The starting design was an antibody Fv directed at a bacterial DUF1659 domain-containing protein. Its heavy chain (HC) and light chain (LC) are numbered sequentially along each chain, and residues without either prefix belong to the target.

Target sequence: MAIVVTVPRDSALQLRLVVGTNPDTGAPIINSKTFNKIKSTAIEQDAYDVATALTGLQKYTVDEVRFGKESVLTE

Starting design: VH: QVQLVQSGAEVKKPGSSVKVSCKASGGSDIPFGFSWVRQAPGQGLEWMGGIILITDEGNYAQKFQGRVTITADESSAYMELSSLRSEDTAVYYCATLTFDSDGPRKNYWGQGTLVTVSS VL: DIQMTQSPSTLSASVGDRVTITCRASQNINNYLAWYQQKPGKAPNLLIYKASTLHTGVPSRFSGSGSGTEFTLTISSLQPDDLATYYCQQFYNGITFGQGTKVEVK

Folding the sequences together gives this model.
Amino acid sequence: MAIVVTVPRDSALQLRLVVGTNPDTGAPIINSKTFNKIKSTAIEQDAYDVATALTGLQKYTVDEVRFGKESVLTE
Amino acid sequence: QVQLVQSGAEVKKPGSSVKVSCKASGGSDIPFGFSWVRQAPGQGLEWMGGIILITDEGNYAQKFQGRVTITADESSAYMELSSLRSEDTAVYYCATLTFDSDGPRKNYWGQGTLVTVSS
Amino acid sequence: DIQMTQSPSTLSASVGDRVTITCRASQNINNYLAWYQQKPGKAPNLLIYKASTLHTGVPSRFSGSGSGTEFTLTISSLQPDDLATYYCQQFYNGITFGQGTKVEVK
């Protein structure tokens, strides 16, 4: 029985920005901005600290910060 | 490591515009955003505005709204200040945030660009 | 814009002294405050991030505290290399610097 080997790929940091409010529903209108090519060794705390530091450089409220990791599964 | 290299010093007349460039180079770090900060002779630091790399629009300090435009591409940022006055004489710094596997959040500053406004 | 007020503007101290610099925000900024050190002719260097997190490579004699509207930078035992101007900076909404505190030798 083969043992799975995990090969990490680049991670992604996404800011979900509130760019408006839907006038019919009151729900926030979200525009997502994604920074790709983050080294797979990056940890979530460091990614969040960068996202926090970026908040002041742009004018929208940040709804949430997402950090995406991806791996190739092989043998 | 990332190095921020700014364009050279400029001498400008009142009423004109200046555009200062800032290029990130070296290492594998990718800038996430740029900030522009100026410092008049003998004075403190003053934030002018910033931009995250993938937006169409900068965020500007109220004092500079309407006179400053900040743009960026993958490795460079540009700051244009219009309707120059003598009190705009200052050293203009760019600063950027990068993300690298060698450590947490990195904060780099350019060497500064002296802009002198004189009649 | 959020106003940041530093005190004192200038501080004279001897090597070995405990130095305290205060920064006040015009509104709640949570812990979204950084401290920078600037020596003449140089760009600023980050010392403290998110009010109390020491930046990589910064000596442990530097510490930061506070949240909300009141923040403090402390140097536990002043060294000759610490003679500089110090700035607080909020990054909660836009970016604003304090006016700076120049630390001089007594």

The Fv lay across the target helix running from Gln45 to Leu57. HC Phe32, HC Leu97 and HC Phe99 covered a largely hydrophobic surface formed by Phe35, Ile38, Val50, Ala53 and Leu54. The second HC loop reached from the Lys33–Phe35 strand to the end of the helix, where HC Glu57 formed a salt bridge with Lys59. The LC met the helix around Thr52 and paired LC Lys50 with Asp49.

All structures and outcomes were computed, not measured, with each substitution judged by the predicted quality of the interface. Each design was built on, and compared with, the best one so far, called the reference.

## Design 1: HC 28, 98 and 99

HC Ser28→Tyr + HC Thr98→Gly + HC Phe99→Tyr ranked lower than the starting design. HC Tyr28 lost the serine's hydrogen bond to Lys39, and HC Gly98 gave up a marginal contact with Val50. HC Tyr99 kept Ile38, Ala42 and Val50 but no longer packed against Asp46 or Ala47. Its hydroxyl may have suited this mostly nonpolar site poorly, although the three effects could not be separated.

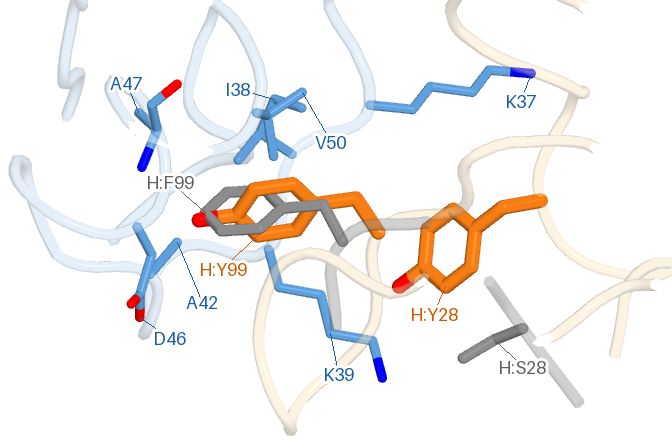
HC Phe99→Tyr and HC Ser28→Tyr near Ile38, Lys39 and Val50, with old side chains in gray, new ones in orange and target residues in blue. Throughout, dashed lines are the polar contacts of just the one model drawn; the description keeps to bonds found in a majority of the models.

## Design 2: HC 55

With HC Thr55→Phe, the modelled interface improved. Threonine had reached only Lys33, whereas phenylalanine also packed against Leu17 and Gln58. The larger ring probably covered nonpolar surface that the short, polar side chain had left exposed. This design became the reference.

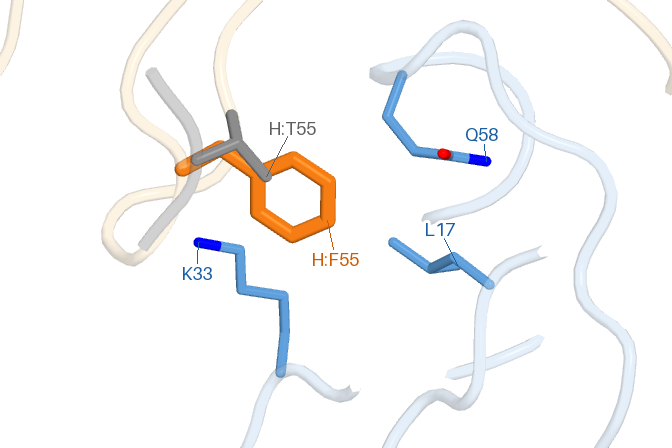
HC Thr55→Phe with Leu17, Lys33 and Gln58.

## Design 3: LC 49

LC Tyr49→Asp left the ranking essentially unchanged and was not kept. This framework tyrosine had rested against the target's Asp49, while the aspartate made no stable contact. That packing therefore appeared dispensable.

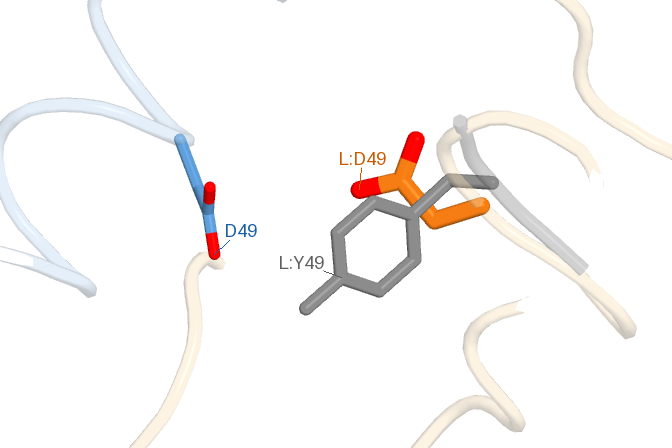
LC Tyr49→Asp beside the target's Asp49.

## Design 4: HC 32 and 97

HC Phe32→Leu + HC Leu97→Gly came out far behind in the prediction, with no reliable binding geometry. In the reference, HC Phe32 had contacted Phe35, Ile38, Val50 and Leu54, and HC Leu97 had covered Val50, Ala53 and Leu54. Shrinking both plausibly left too little to fill the hydrophobic centre.

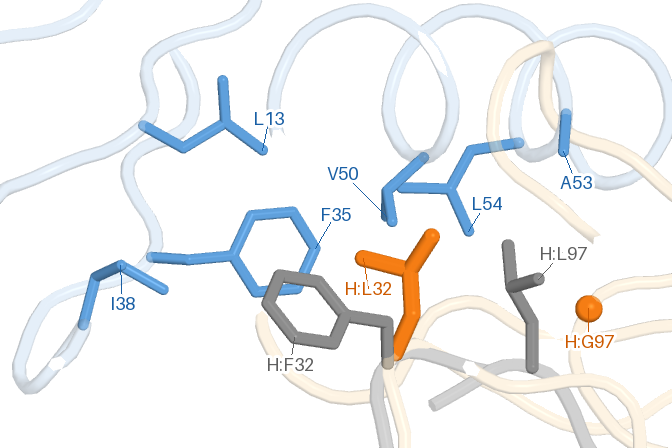
HC Phe32→Leu + HC Leu97→Gly, overlaid on the reference pose near Phe35, Val50 and Leu54.

## Design 5: HC 99

The predicted effect of HC Phe99→Pro was strongly negative, and the model could not place the Fv with confidence. The phenylalanine had spanned Ile38, Ala42, Asp46, Ala47 and Val50, bridging a target loop and the helix. Proline lacks that reach and may also have distorted the third HC loop.

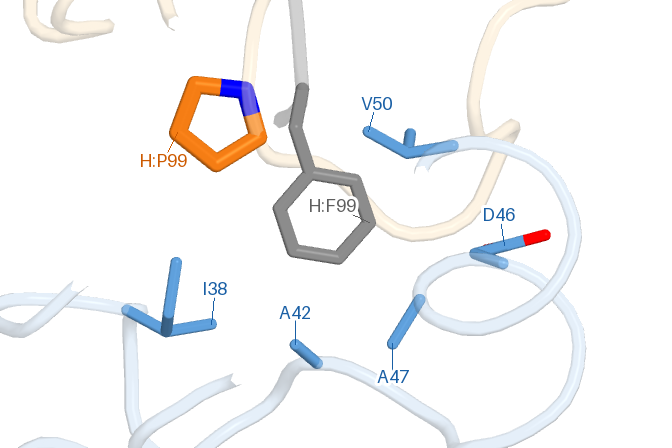
HC Phe99→Pro, overlaid on the reference pose near Ile38, Ala42 and Val50.

## Design 6: HC 32

On its own, HC Phe32→Leu ranked level with the reference, which was retained. Leucine lost Ile38 and Val50 but still packed against Phe35 and Leu54, which apparently sufficed. Design 4's decline therefore pointed to HC Leu97→Gly, alone or in combination.

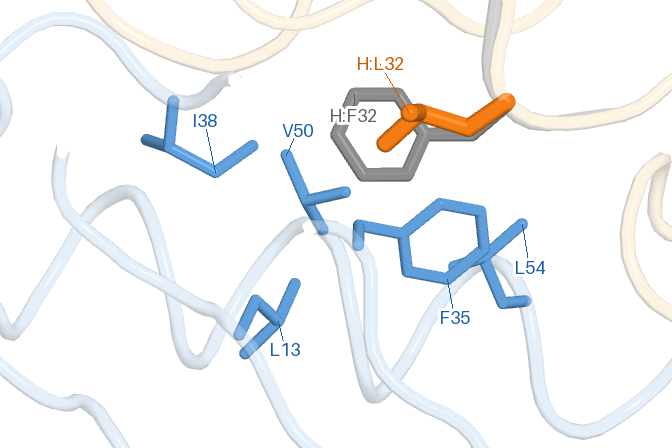
HC Phe32→Leu among Phe35, Ile38, Val50 and Leu54.

## Design 7: HC 32, LC 92 and 94

HC Phe32→Gln + LC Tyr92→Phe + LC Gly94→Phe ranked worse. HC Gln32 retained only Phe35, and LC 92 remained peripheral. LC Phe94 gained a backbone hydrogen bond with Gly56 and packing against Lys59, but the HC Glu57 salt bridge to that lysine disappeared, as did the HC Ser28 hydrogen bond. A polar amide in the hydrophobic centre and crowding near Lys59 were both plausible causes.

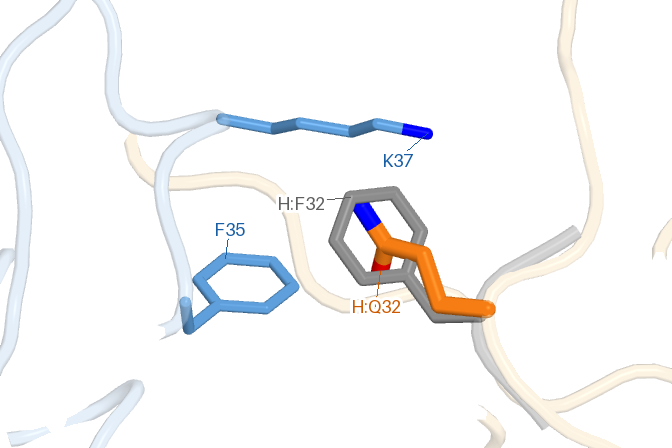
HC Phe32→Gln near Phe35 and Lys37, with the earlier binder overlaid on the new pose.

## Design 8: LC 32

LC Tyr32→Arg made no appreciable difference to the prediction and was set aside. Arginine kept the contact with Thr52, probably through its aliphatic stem, but lost Thr55. An aromatic ring seemed unnecessary here.

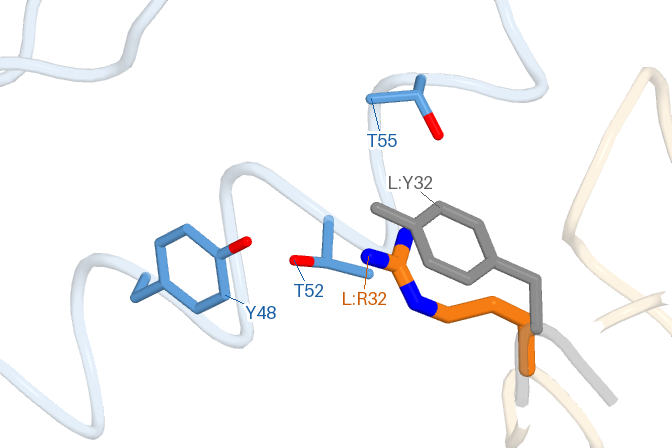
LC Tyr32→Arg near Tyr48, Thr52 and Thr55.

## Design 9: HC 50 and LC 49

With HC Gly50→Arg + LC Tyr49→Trp, the modelled interface deteriorated sharply and no dependable pose emerged. HC Gly50 had only grazed Leu57, and LC Tyr49 had lain against the target's Asp49. Either enlargement might have obstructed the approach of the helix, and the arginine would also have brought a charge close to a leucine.

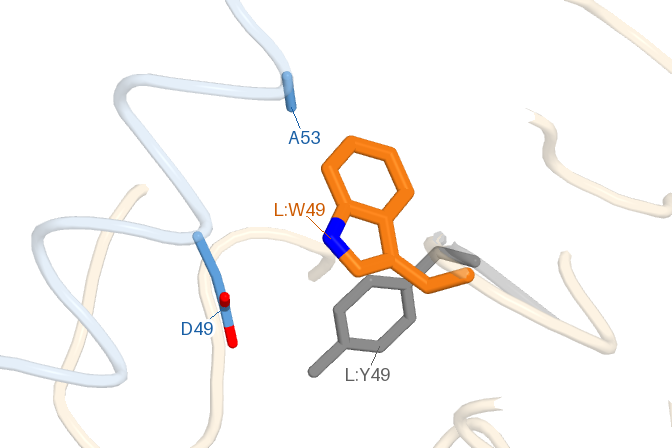
LC Tyr49→Trp, overlaid on the reference pose near the target's Asp49 and Ala53.

## Design 10: HC 34 and 35, LC 91

HC Phe34→Glu + HC Ser35→Lys + LC Phe91→His ranked much lower. LC Phe91 had packed against Thr52 and Ala53 and shared a backbone hydrogen bond with Gly56, whereas histidine only brushed the helix. Both HC positions stayed in marginal contact with Leu57, but charges at these typically buried sites may have disturbed the Fv itself.

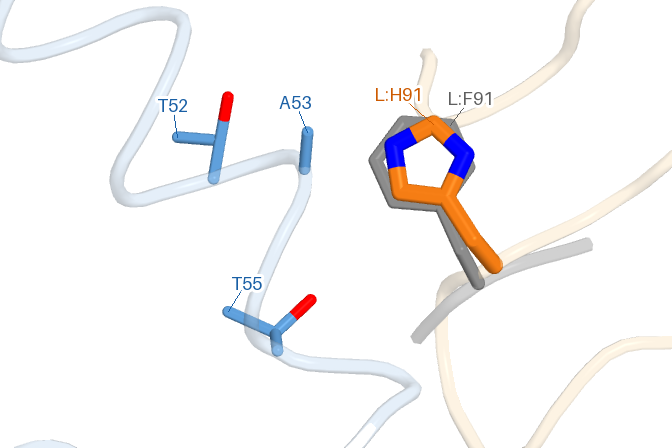
LC Phe91→His beside Thr52, Ala53 and Thr55.

## Design 11: LC 94

The design carrying LC Gly94→Val came out behind. Where glycine had scarcely met Gly56, valine formed a backbone hydrogen bond with it and packed against Lys59, and nearby LC residues gained hydrogen bonds too. HC Asn59, however, lost its bond to the Gly56 backbone. The contacts did not clearly explain the decline, and adding more of them was no guarantee of improvement.

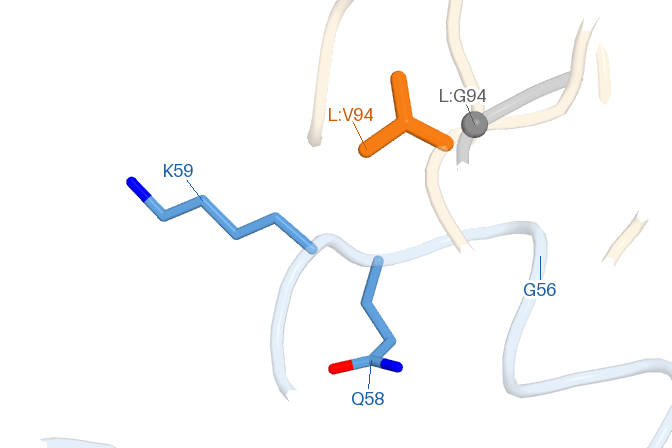
LC Gly94→Val near Gly56, Gln58 and Lys59.

## Design 12: HC 32

For HC Phe32→Trp, the predicted effect was negative. Tryptophan kept the phenylalanine's partners and added Leu13, while HC Ser28 lost its hydrogen bond to Lys39. Since leucine had been tolerated, the site seemed to need only moderate hydrophobic bulk, and the indole may have strained the loop.

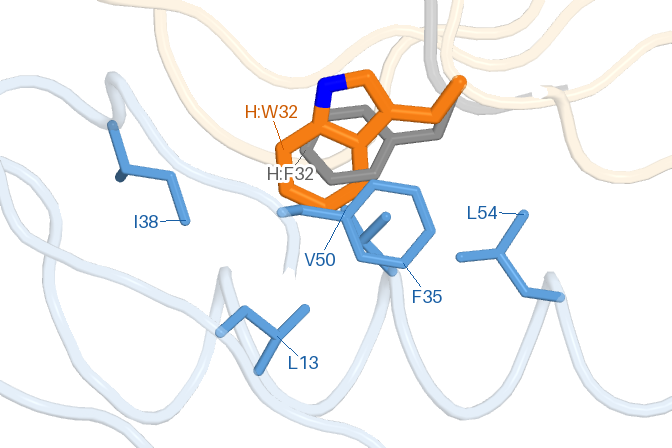
HC Phe32→Trp among Leu13, Phe35, Ile38, Val50 and Leu54.

## Design 13: HC 32 and 103, LC 91

HC Phe32→Leu + HC Gly103→Lys + LC Phe91→Tyr ranked higher and became the reference. HC Leu32 again held Phe35 and Leu54. LC Tyr91 kept Thr52 and Ala53 without the backbone bond to Gly56, and LC Lys50 gained packing against Asp49. HC Lys103 made only glancing contact with Asp46, though its charge might have complemented that acidic residue.

Because HC Leu32 had been neutral alone, the gain probably involved the other substitutions. It came despite the loss of the HC Ser28 hydrogen bond, which weakened that loss as an explanation for earlier declines.

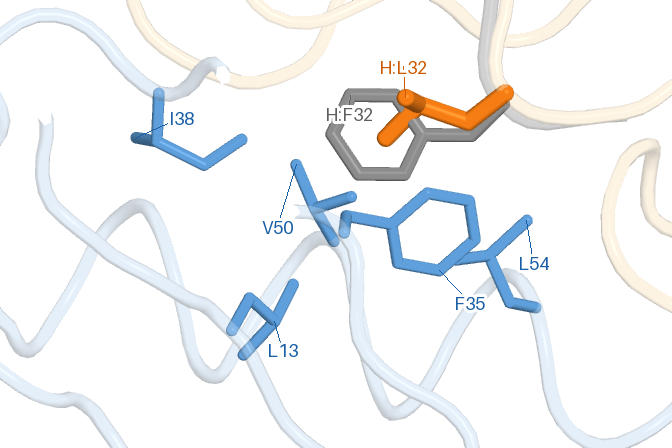
HC Phe32→Leu with Phe35, Leu54 and neighbouring target residues.

## Design 14: HC 53 and 97

HC Leu53→Val + HC Leu97→Ile came out ahead in the prediction, and both were carried into the new reference. HC 53 had no stable target contact before or after, and HC Ile97 packed against Ala53 and Leu54 just as leucine had. The contacts thus offered no explanation, though β-branched side chains may have subtly altered the fit or the loop shapes.

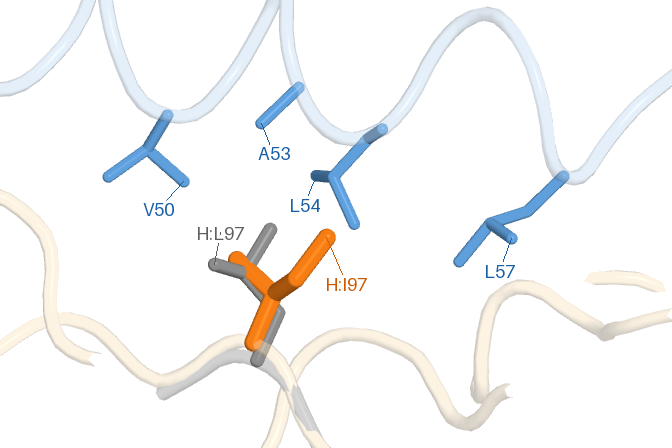
HC Leu97→Ile facing Val50, Ala53, Leu54 and Leu57.

## Design 15: HC 52, 54 and 59

HC Ile52→Met + HC Ile54→Phe + HC Asn59→Asp ranked far worse. HC Met52 gained Lys33 but lost Leu57, and HC Phe54 only skimmed Lys33 where isoleucine had lain along Lys33, Thr34 and Phe35. HC Asp59 lost the hydrogen bonds to the Gly56 and Gln58 backbone, as expected of a carboxylate that cannot donate to carbonyls. Any of these losses could have contributed.

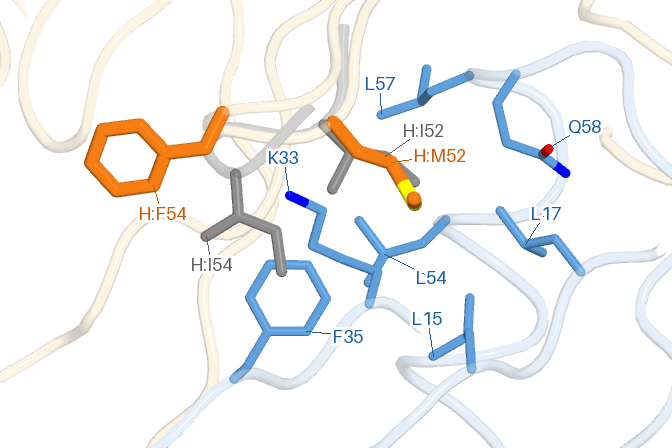
HC Ile52→Met and HC Ile54→Phe near Lys33, Phe35, Leu54 and Leu57.

## Design 16: HC 102 and LC 32

The predicted effect of HC Asp102→Asn + LC Tyr32→Gln was negligible, and neither was adopted. HC 102 stayed at the fringe of Thr41, and LC Gln32 preserved the packing against Thr52, consistent with the tolerance seen in Design 8.

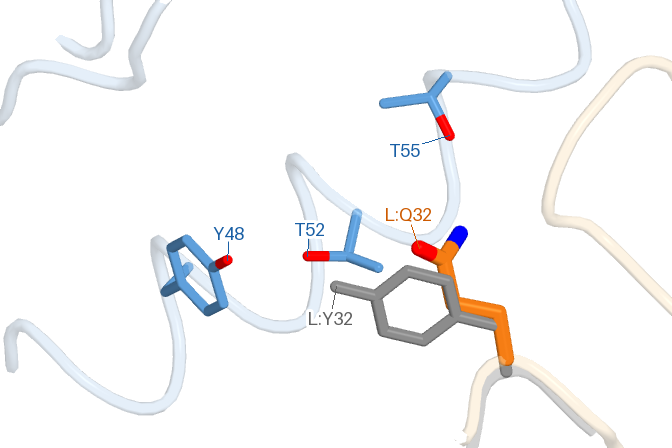
LC Tyr32→Gln near Tyr48, Thr52 and Thr55.

## Design 17: HC 32, 55 and 99

Under HC Leu32→Glu + HC Phe55→Tyr + HC Phe99→Tyr, the modelled interface deteriorated greatly. HC Glu32 still met Phe35 and Leu54, but burying a charge there was probably costly. HC Tyr55 exchanged Gln58 for Tyr60, HC Tyr99 lost Ala47, and HC Ser101 lost Ala42. All three substitutions added polarity to hydrophobic contacts, and their individual shares remained unresolved.

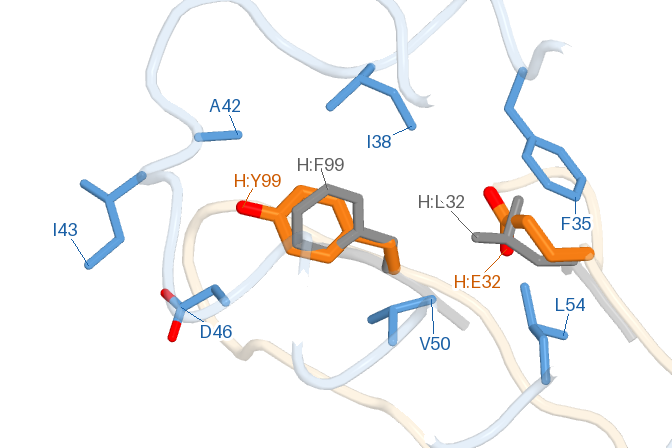
HC Phe99→Tyr and HC Leu32→Glu near Phe35, Ile38, Val50 and Leu54.

## The final design and the target's preferences

Design 14 was the best overall, ranking far above the starting design with a confidently predicted interface. It carried HC Phe32→Leu, HC Leu53→Val, HC Thr55→Phe, HC Leu97→Ile, HC Gly103→Lys and LC Phe91→Tyr.

Final design: VH: QVQLVQSGAEVKKPGSSVKVSCKASGGSDIPLGFSWVRQAPGQGLEWMGGIIVIFDEGNYAQKFQGRVTITADESSAYMELSSLRSEDTAVYYCATITFDSDKPRKNYWGQGTLVTVSS VL: DIQMTQSPSTLSASVGDRVTITCRASQNINNYLAWYQQKPGKAPNLLIYKASTLHTGVPSRFSGSGSGTEFTLTISSLQPDDLATYYCQQYYNGITFGQGTKVEVK

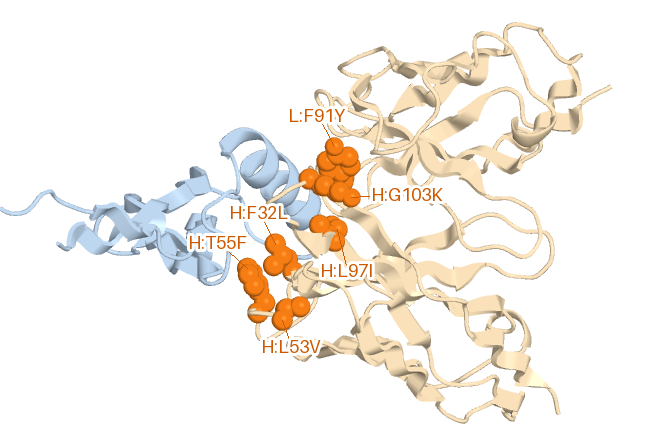
The final complex, with the target in pale blue, the binder in pale orange and side chains that differ from the start as orange spheres.

The predictions favored a hydrophobic centre of well-matched size: leucine or phenylalanine at HC 32 against Phe35 and Leu54, isoleucine or leucine at HC 97 against Ala53 and Leu54, and phenylalanine at HC 99 between Ile38 and Val50. Phenylalanine at HC 55, reaching Leu17, was the only substitution that brought a gain when tested alone. The best designs also kept isoleucines at HC 52 and HC 54, an asparagine at HC 59 bonding to the target backbone, tyrosine or phenylalanine at LC 91, and salt bridges to Asp49 and Lys59. LC 32 accepted varied side chains, and the tyrosine at LC 49 was dispensable.

The predictions disfavored tryptophan at HC 32, proline at HC 99 and valine in place of LC Gly94. With less certainty, since these changes came in combinations, they also argued against stripping the side chain from HC 97, introducing large or charged residues near Leu57, and placing polar groups in the hydrophobic centre.